# Designing a minibinder for a DUF6794 domain-containing protein from Chlorobiaceae

Target sequence: MTDISIWPKTINEAVELMIDTMSEIDKKEILNTKKEELYRFNYSLGMLISGWFGLYNGNKTLLEACANTRNSEIERLLFLNDPEEASSIILEAIWKHLQTEMRVPA

Starting minibinder: SKKRKKLKKARKKIKKNIDLLKKMPEDRKEIFEENVEIVKELVGEDDPDYKELMDSKNEVKKSGGNLHHVRRFAKLAYLYFEVKLK

Predicted complex (target, then binder):
Amino acid sequence: MTDISIWPKTINEAVELMIDTMSEIDKKEILNTKKEELYRFNYSLGMLISGWFGLYNGNKTLLEACANTRNSEIERLLFLNDPEEASSIILEAIWKHLQTEMRVPA
Amino acid sequence: SKKRKKLKKARKKIKKNIDLLKKMPEDRKEIFEENVEIVKELVGEDDPDYKELMDSKNEVKKSGGNLHHVRRFAKLAYLYFEVKLK
Repeated sequence: MTDISIWPKTINEAVELMIDTMSEIDKKEILNTKKEELYRFNYSLGMLISGWFGLYNGNKTLLEACANTRNSEIERLLFLNDPEEASSIILEAIWKHLQTEMRVPA
Repeated sequence: SKKRKKLKKARKKIKKNIDLLKKMPEDRKEIFEENVEIVKELVGEDDPDYKELMDSKNEVKKSGGNLHHVRRFAKLAYLYFEVKLK
């Protein structure tokens, strides 16, 4: 029996888990990265996301959540079937969360 | 059927190119340009998937040809032809 019950099932759950584990230094590094440059983290934070959340090991619910962010059939098929691509969706969601959480009021 | 044969050739070539990107990532610029030409030839601007393919192409340009984005474009193009051939 796989231990899939401990994996996040939604993008928001995955983001919360990652935020809880990231150091302040790592959070600031992501925060200070342009959206277009987030791919730089694919083989660091992205690999942690895909490994820890079982994207290669049967977390279909999370893969479906990633696919459901898209309306086109070819994008949905991409994110449903490619854990590397799905982890990039979660990475972007982390980035967006940090923009709102760590933004300094005027 | 002539159109279907062109679609099959495109799918096969793009599949080969996805494999080449794994084996020969230093050739990614030439592989990207080839895949762009295949898409331009066979995907019309009125196709509902055209925007998604062009958005992915533009992400390659924004990243300066980053391998991740080049691989994503190839995967999307492959899936386009897979869907069209069903």

All structures and outcomes here came from computation, and none was measured.

## The charged face of helix 4 and its surroundings

Under the binder substitutions D49Y/H69F, the interface was predicted to become weaker. Asp49, in helix 3, had rested against target Ile74. Tyrosine kept that contact, spread onto target Ser72 and Glu73, and hydrogen-bonded to the latter. In helix 4, Phe69 settled onto target Tyr39, which histidine had only grazed. Meanwhile, binder Arg72 lost its packing against target Leu78 and Phe79, so the gains at the edges may have cost some fit in the middle. The starting sequence remained the working design.

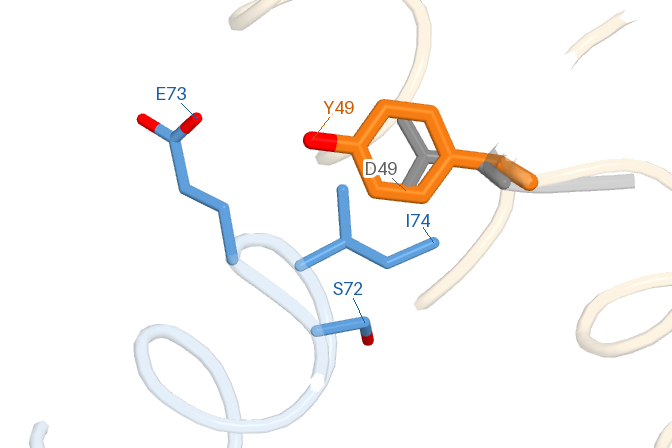
D49Y beside target Ser72, Glu73 and Ile74, with the old side chain in gray, the new one in orange and target residues in blue. The close-ups each come from a single predicted structure, whose polar contacts are dashed; the discussion ignores those that don't recur across predictions.

Applied to the working design, K62E/K75P strongly disfavored predicted binding. Lys62, in helix 3, had only brushed target Glu36, but Lys75, in helix 4, had lain against target Leu78 and formed salt bridges with Asp82 and Glu85. The mutant could not be placed on the target with confidence. Proline removes the charge and tends to break a helix, making it the likelier cause, although the charge reversal at 62 may have contributed.

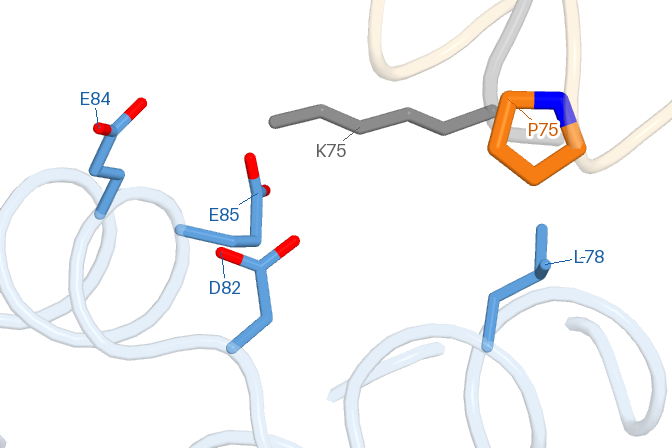
K75P with target Leu78, Asp82, Glu84 and Glu85.

For R72F, the computed verdict was a large loss. The binder's Arg72, in helix 4, had packed against target Leu78, Phe79 and Glu85 while forming a salt bridge to Glu85 and a hydrogen bond to Ser88. Phenylalanine offers a nonpolar surface but can make neither polar bond, and no reliable binding mode emerged. The site evidently needed more than hydrophobic bulk.

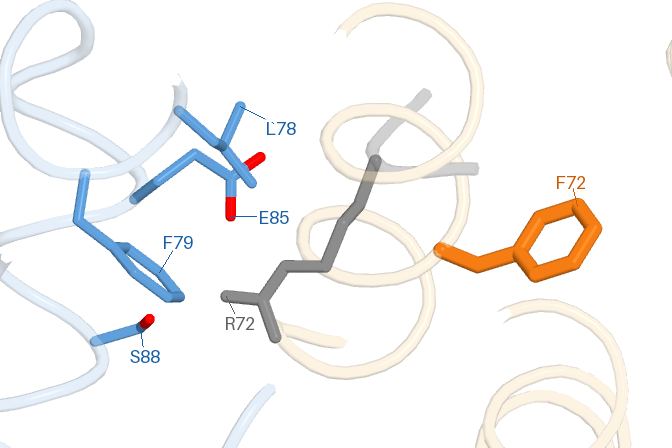
R72F, superimposed on the earlier design's pose, with target Leu78, Phe79, Glu85 and Ser88.

As a result of H69L/R71L, predicted affinity decreased. Neither new leucine in helix 4 kept steady contact with the target. His69 had had little to lose, whereas Arg71 had formed a salt bridge with target Glu84. Binder Arg72 also slipped off target Phe79. The missing charge pair was a plausible cause, though the two substitutions were not tested separately.

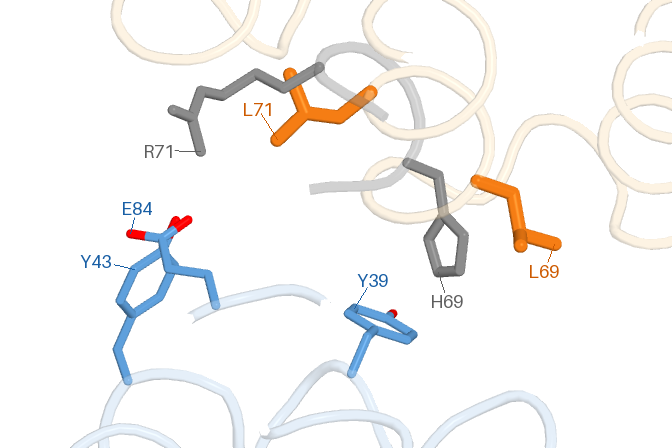
H69L/R71L with target Tyr39, Tyr43 and Glu84.

## The patch from target Ile74 to Glu85

With L76S/Y80W, the modelled interface became much weaker. Leu76, in helix 4, had nestled against Ile74, Glu75 and Leu78 of a target helix. The small, polar serine scarcely reached Ile74 and Leu78. One turn along, Trp80 made firmer contact with target Ile74 than tyrosine had. This suggested that extra bulk nearby could not make up for leaving a hydrophobic patch poorly covered.

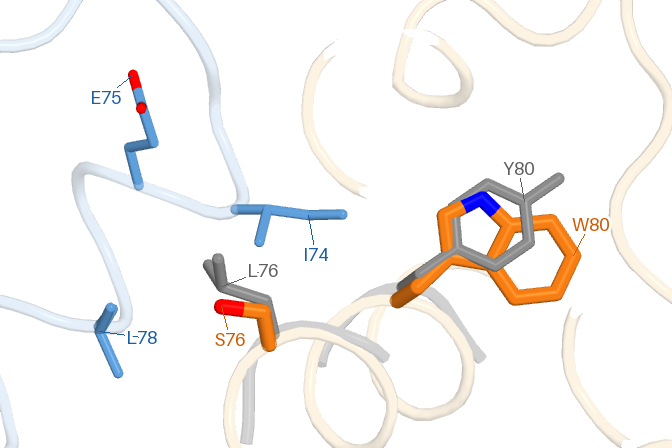
L76S/Y80W with target Ile74, Glu75 and Leu78.

The pair L53D/L76M was predicted to disfavor binding. Methionine preserved leucine's contacts with target Ile74, Glu75 and Leu78, and binder Tyr80 gained a contact with Ile74. In helix 3, however, Leu53 had also covered target Ile74, and aspartate made no lasting contact. A short, charged side chain is a poor partner for isoleucine, so position 53 was the more probable source of the loss.

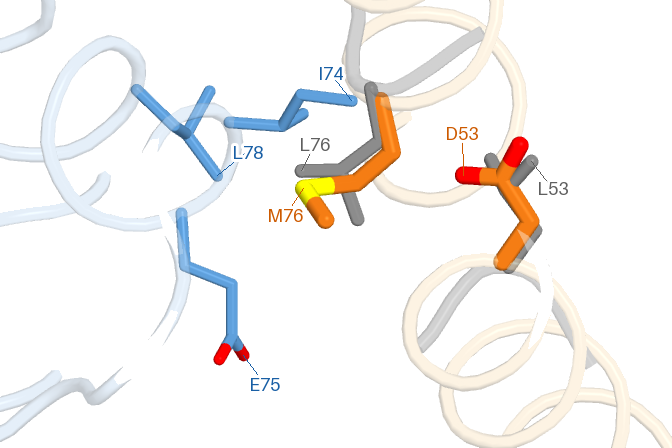
L53D/L76M with target Ile74, Glu75 and Leu78.

The mutant R71N/R72L was judged a large loss in predicted binding. It removed the helix 4 arginines that had paired with target Glu84 and Glu85, and its position on the target became uncertain. Asparagine and leucine are both shorter than arginine and uncharged, so presumably neither could stand in opposite this acidic surface.

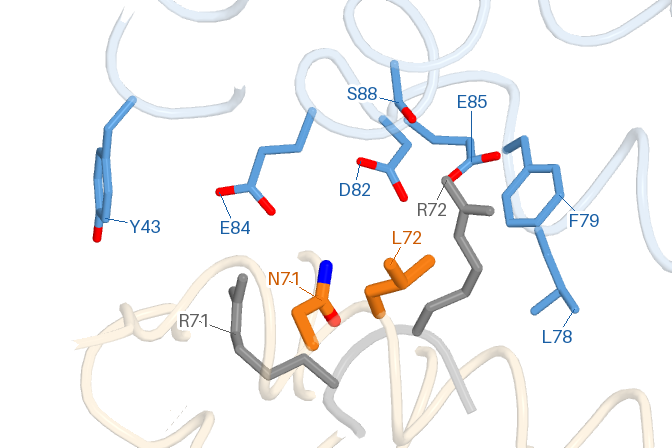
R71N/R72L with nearby target residues, including Phe79, Glu84, Glu85 and Ser88.

Following E37K/D49E, predicted affinity increased. Position 37, in helix 2, had no steady target contact before or after. Glu49 kept aspartate's packing on target Ile74 and added hydrogen bonds to the backbone of Glu73 and Ile74. An extra methylene probably brought its carboxylate within reach of the backbone NH groups, despite the like charge of target Glu73 nearby. Lys37 might also have helped through overall charge or the binder's fold. Both substitutions entered the working design.

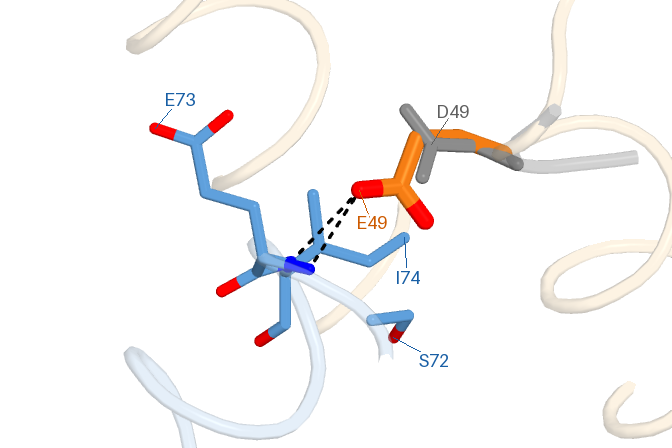
D49E with target Ser72, Glu73 and Ile74.

## The first turns of helix 4

Under H68K/R72K, the interface was expected to become far weaker. His68 had packed on target Tyr39 and hydrogen-bonded to Asn42, while Arg72 had engaged target Phe79, Glu85 and Ser88. The mutant had no convincing bound arrangement, even though position 72 stayed positive. Lysine lacks arginine's flat guanidinium group and may have been unable to serve Glu85 and Ser88 together, but the substitution at 68 clouded that reading.

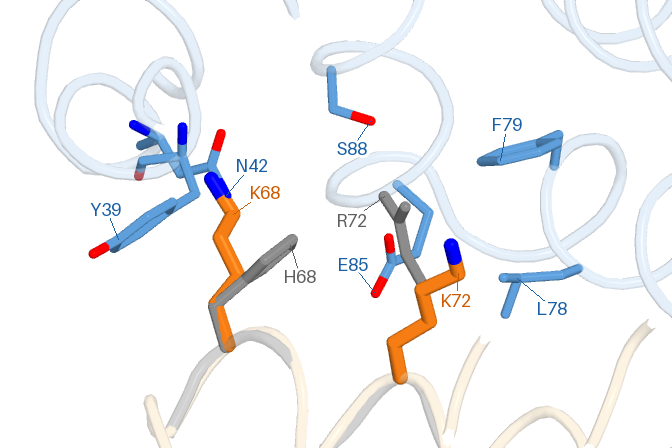
H68K/R72K, superimposed on the earlier design's pose, with target Tyr39, Asn42, Leu78, Phe79, Glu85 and Ser88.

Introduced into the working design, L53I/H68K disfavored computed binding. Ile53 still packed on target Ile74, and binder Lys75 gained packing against target Asp82. Lys68, though, gave up histidine's contacts and only skimmed target Asn42 and Glu85, perhaps because a flexible chain filled the site less well than a ring. This mutant still docked with Lys68 present, which pointed to R72K as a major factor in the preceding result.

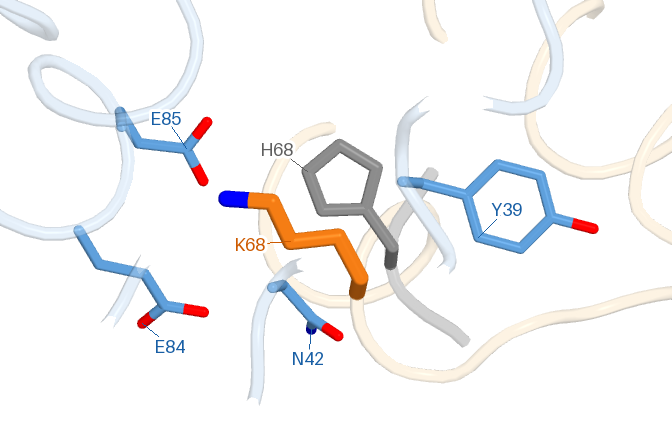
H68K with target Tyr39, Asn42, Glu84 and Glu85.

The prediction for R72T was a large loss. Arginine's contacts with target Phe79, Glu85 and Ser88 gave way to a complex that could not be modelled confidently. Threonine can form hydrogen bonds, but it is short and neutral. Taken with the other replacements, it suggested that position 72 required reach, charge and hydrogen-bonding geometry in one side chain.

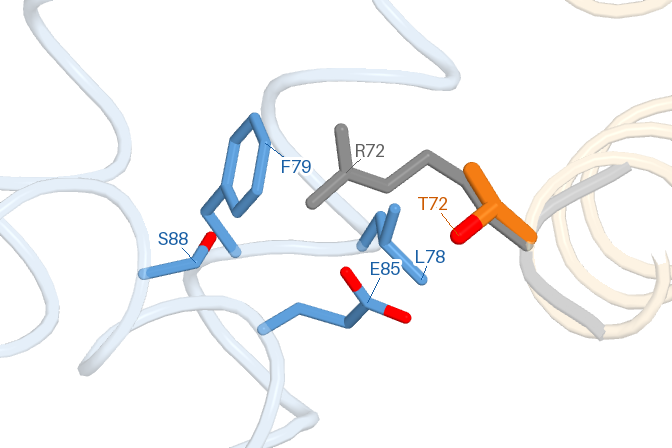
R72T, superimposed on the earlier design's pose, with target Leu78, Phe79, Glu85 and Ser88.

As a result of H68F, modelled affinity rose. Phenylalanine gave up histidine's contact with target Tyr39 and its hydrogen bond to Asn42, and instead packed against target Asn42, Tyr43, Glu84, Glu85 and Ser88. Binder Ser63 now met Tyr39. The larger ring appeared to fill the space between two target helices, and that fit seemed to matter more than the hydrogen bond. Because this substitution was made alone, the gain could be assigned to it. Phe68 was carried forward.

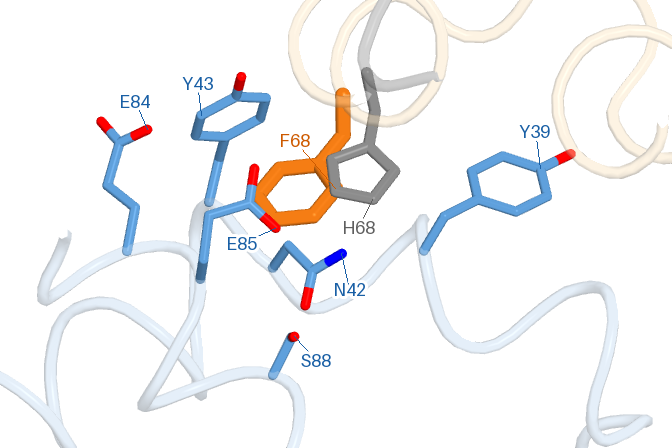
H68F with target Tyr39, Asn42, Tyr43, Glu84, Glu85 and Ser88.

## Helix 3 and its junction with helix 4

With E49Y/S63M, both in helix 3, the predicted interface became weaker. Glu49 had by now been hydrogen-bonding to target Ser72 as well as to the backbone of Glu73 and Ile74. Tyrosine packed on Glu73 and Ile74 and hydrogen-bonded to Glu73, but did not reproduce that network. Met63 lay against target Glu36, whereas serine had touched Tyr39. Binder Glu52 rearranged against target Ser72, Ile74 and Glu75, and binder Arg72 left target Phe79. Both mutants with Tyr49 had thus fared worse, hinting that a carboxylate suited the site better, though neither isolated the tyrosine.

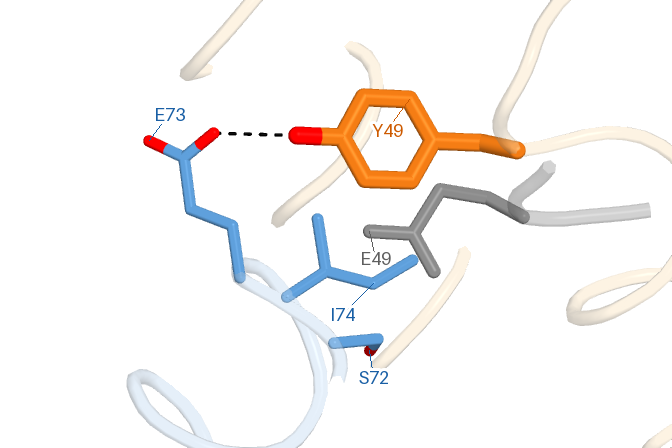
E49Y with target Ser72, Glu73 and Ile74.

Applied to the working design, E52T/H69L favored predicted binding. Glu52, in helix 3, had packed on target Ser72 with its negative charge close to target Glu75. Threonine removed that like-charge pairing, hydrogen-bonded to Ser72 and packed against Ser72, Ile74 and Glu75. Leu69 touched target Tyr39, as histidine had come to do, while binder Arg72 lost contact with target Phe79. Since H69L had also appeared in a weaker mutant and added no new partner here, Thr52 was the likelier contributor. Both substitutions were kept.

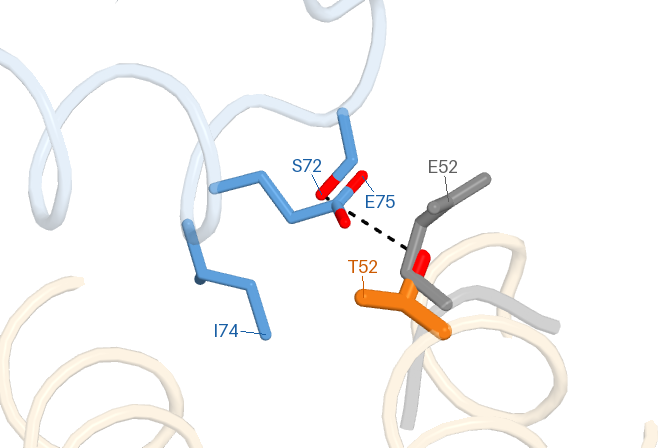
E52T with target Ser72, Ile74 and Glu75.

For N66F, the modelled verdict was a large loss. Asn66, in the loop leading into helix 4, had rested on target Tyr39, and the mutant yielded no dependable pose. That modest contact did not explain so large an effect. Asparagine often supports tight turns and the starts of helices, so phenylalanine may have disturbed the loop or simply been too bulky.

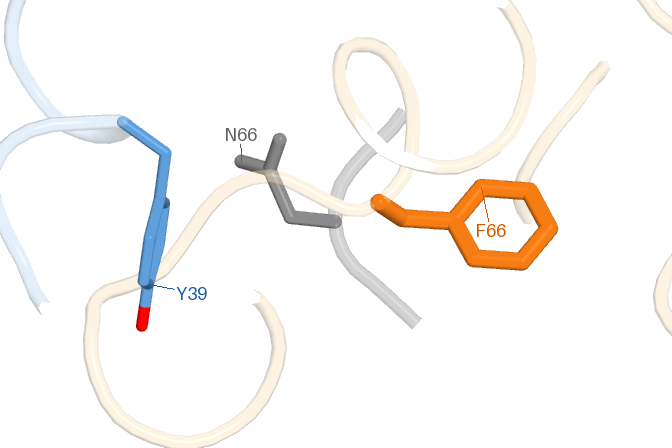
N66F, superimposed on the earlier design's pose, with target Tyr39.

After L67F/R72W, both in helix 4, expected affinity fell sharply. Leu67 had only grazed target Tyr43, but Arg72 had held its salt bridge to target Glu85 and hydrogen bond to Ser88. Neither new ring made steady contact, and the binder shifted on the target. Its Ser63 left target Tyr39, and its Phe68 left target Glu84 and Glu85. Loss of the arginine was the probable cause, in line with every other replacement there.

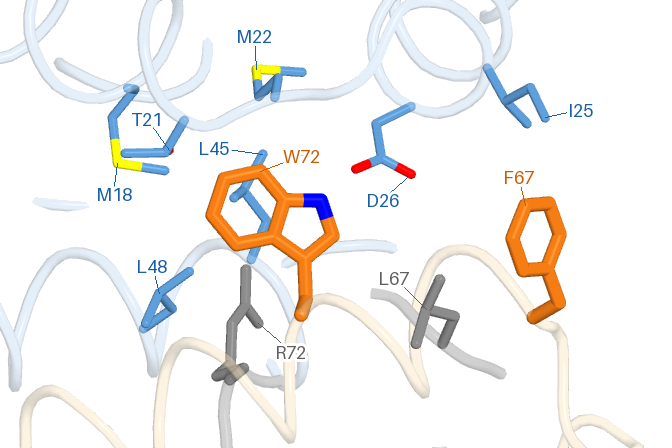
L67F/R72W, with the old binder superimposed on the new pose, near target Met18, Thr21, Met22, Ile25, Asp26, Leu45 and Leu48.

## What the target asked of a binder

The best design carried E37K/D49E/E52T/H68F/H69L. It had a confidently modelled interface and was predicted to bind far better than the starting sequence.

Final minibinder: SKKRKKLKKARKKIKKNIDLLKKMPEDRKEIFEENVKIVKELVGEDDPEYKTLMDSKNEVKKSGGNLFLVRRFAKLAYLYFEVKLK

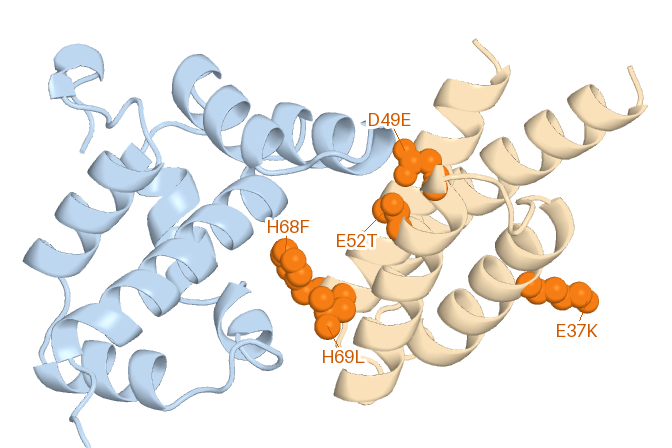
The final complex, with the target in pale blue, the binder in pale orange and side chains that differ from the start as orange spheres.

The predictions favored a positive face on helix 4 opposite target Asp82, Glu84 and Glu85, supplied by binder Arg71, Arg72 and Lys75. Arg72, bonded to target Glu85 and Ser88, was the clearest requirement: every mutant lacking it fared far worse, even with lysine in its place. Beside this face, the models preferred phenylalanine at binder position 68, packed between target Asn42 and Tyr43 on one side and Glu84 and Glu85 on the other.

The target's hydrophobic patch of Ile74, Leu77 and Leu78 appeared to need nonpolar cover, provided by binder Leu53, Leu76 and Leu79 with help from Tyr80. At its edge, the favored design had glutamate at 49 to meet the target backbone and a small, neutral threonine at 52 to meet target Ser72. Binder Ser63, Asn66 and Leu69 lay against target Tyr39.

The predictions argued most directly against replacing Arg72 or putting phenylalanine at 66. Paired substitutions also cautioned against proline within helix 4, loss of the charge at 71, small polar residues at 53 or 76, lysine at 68, tyrosine at 49 and an acidic side chain at 52 beside target Glu75.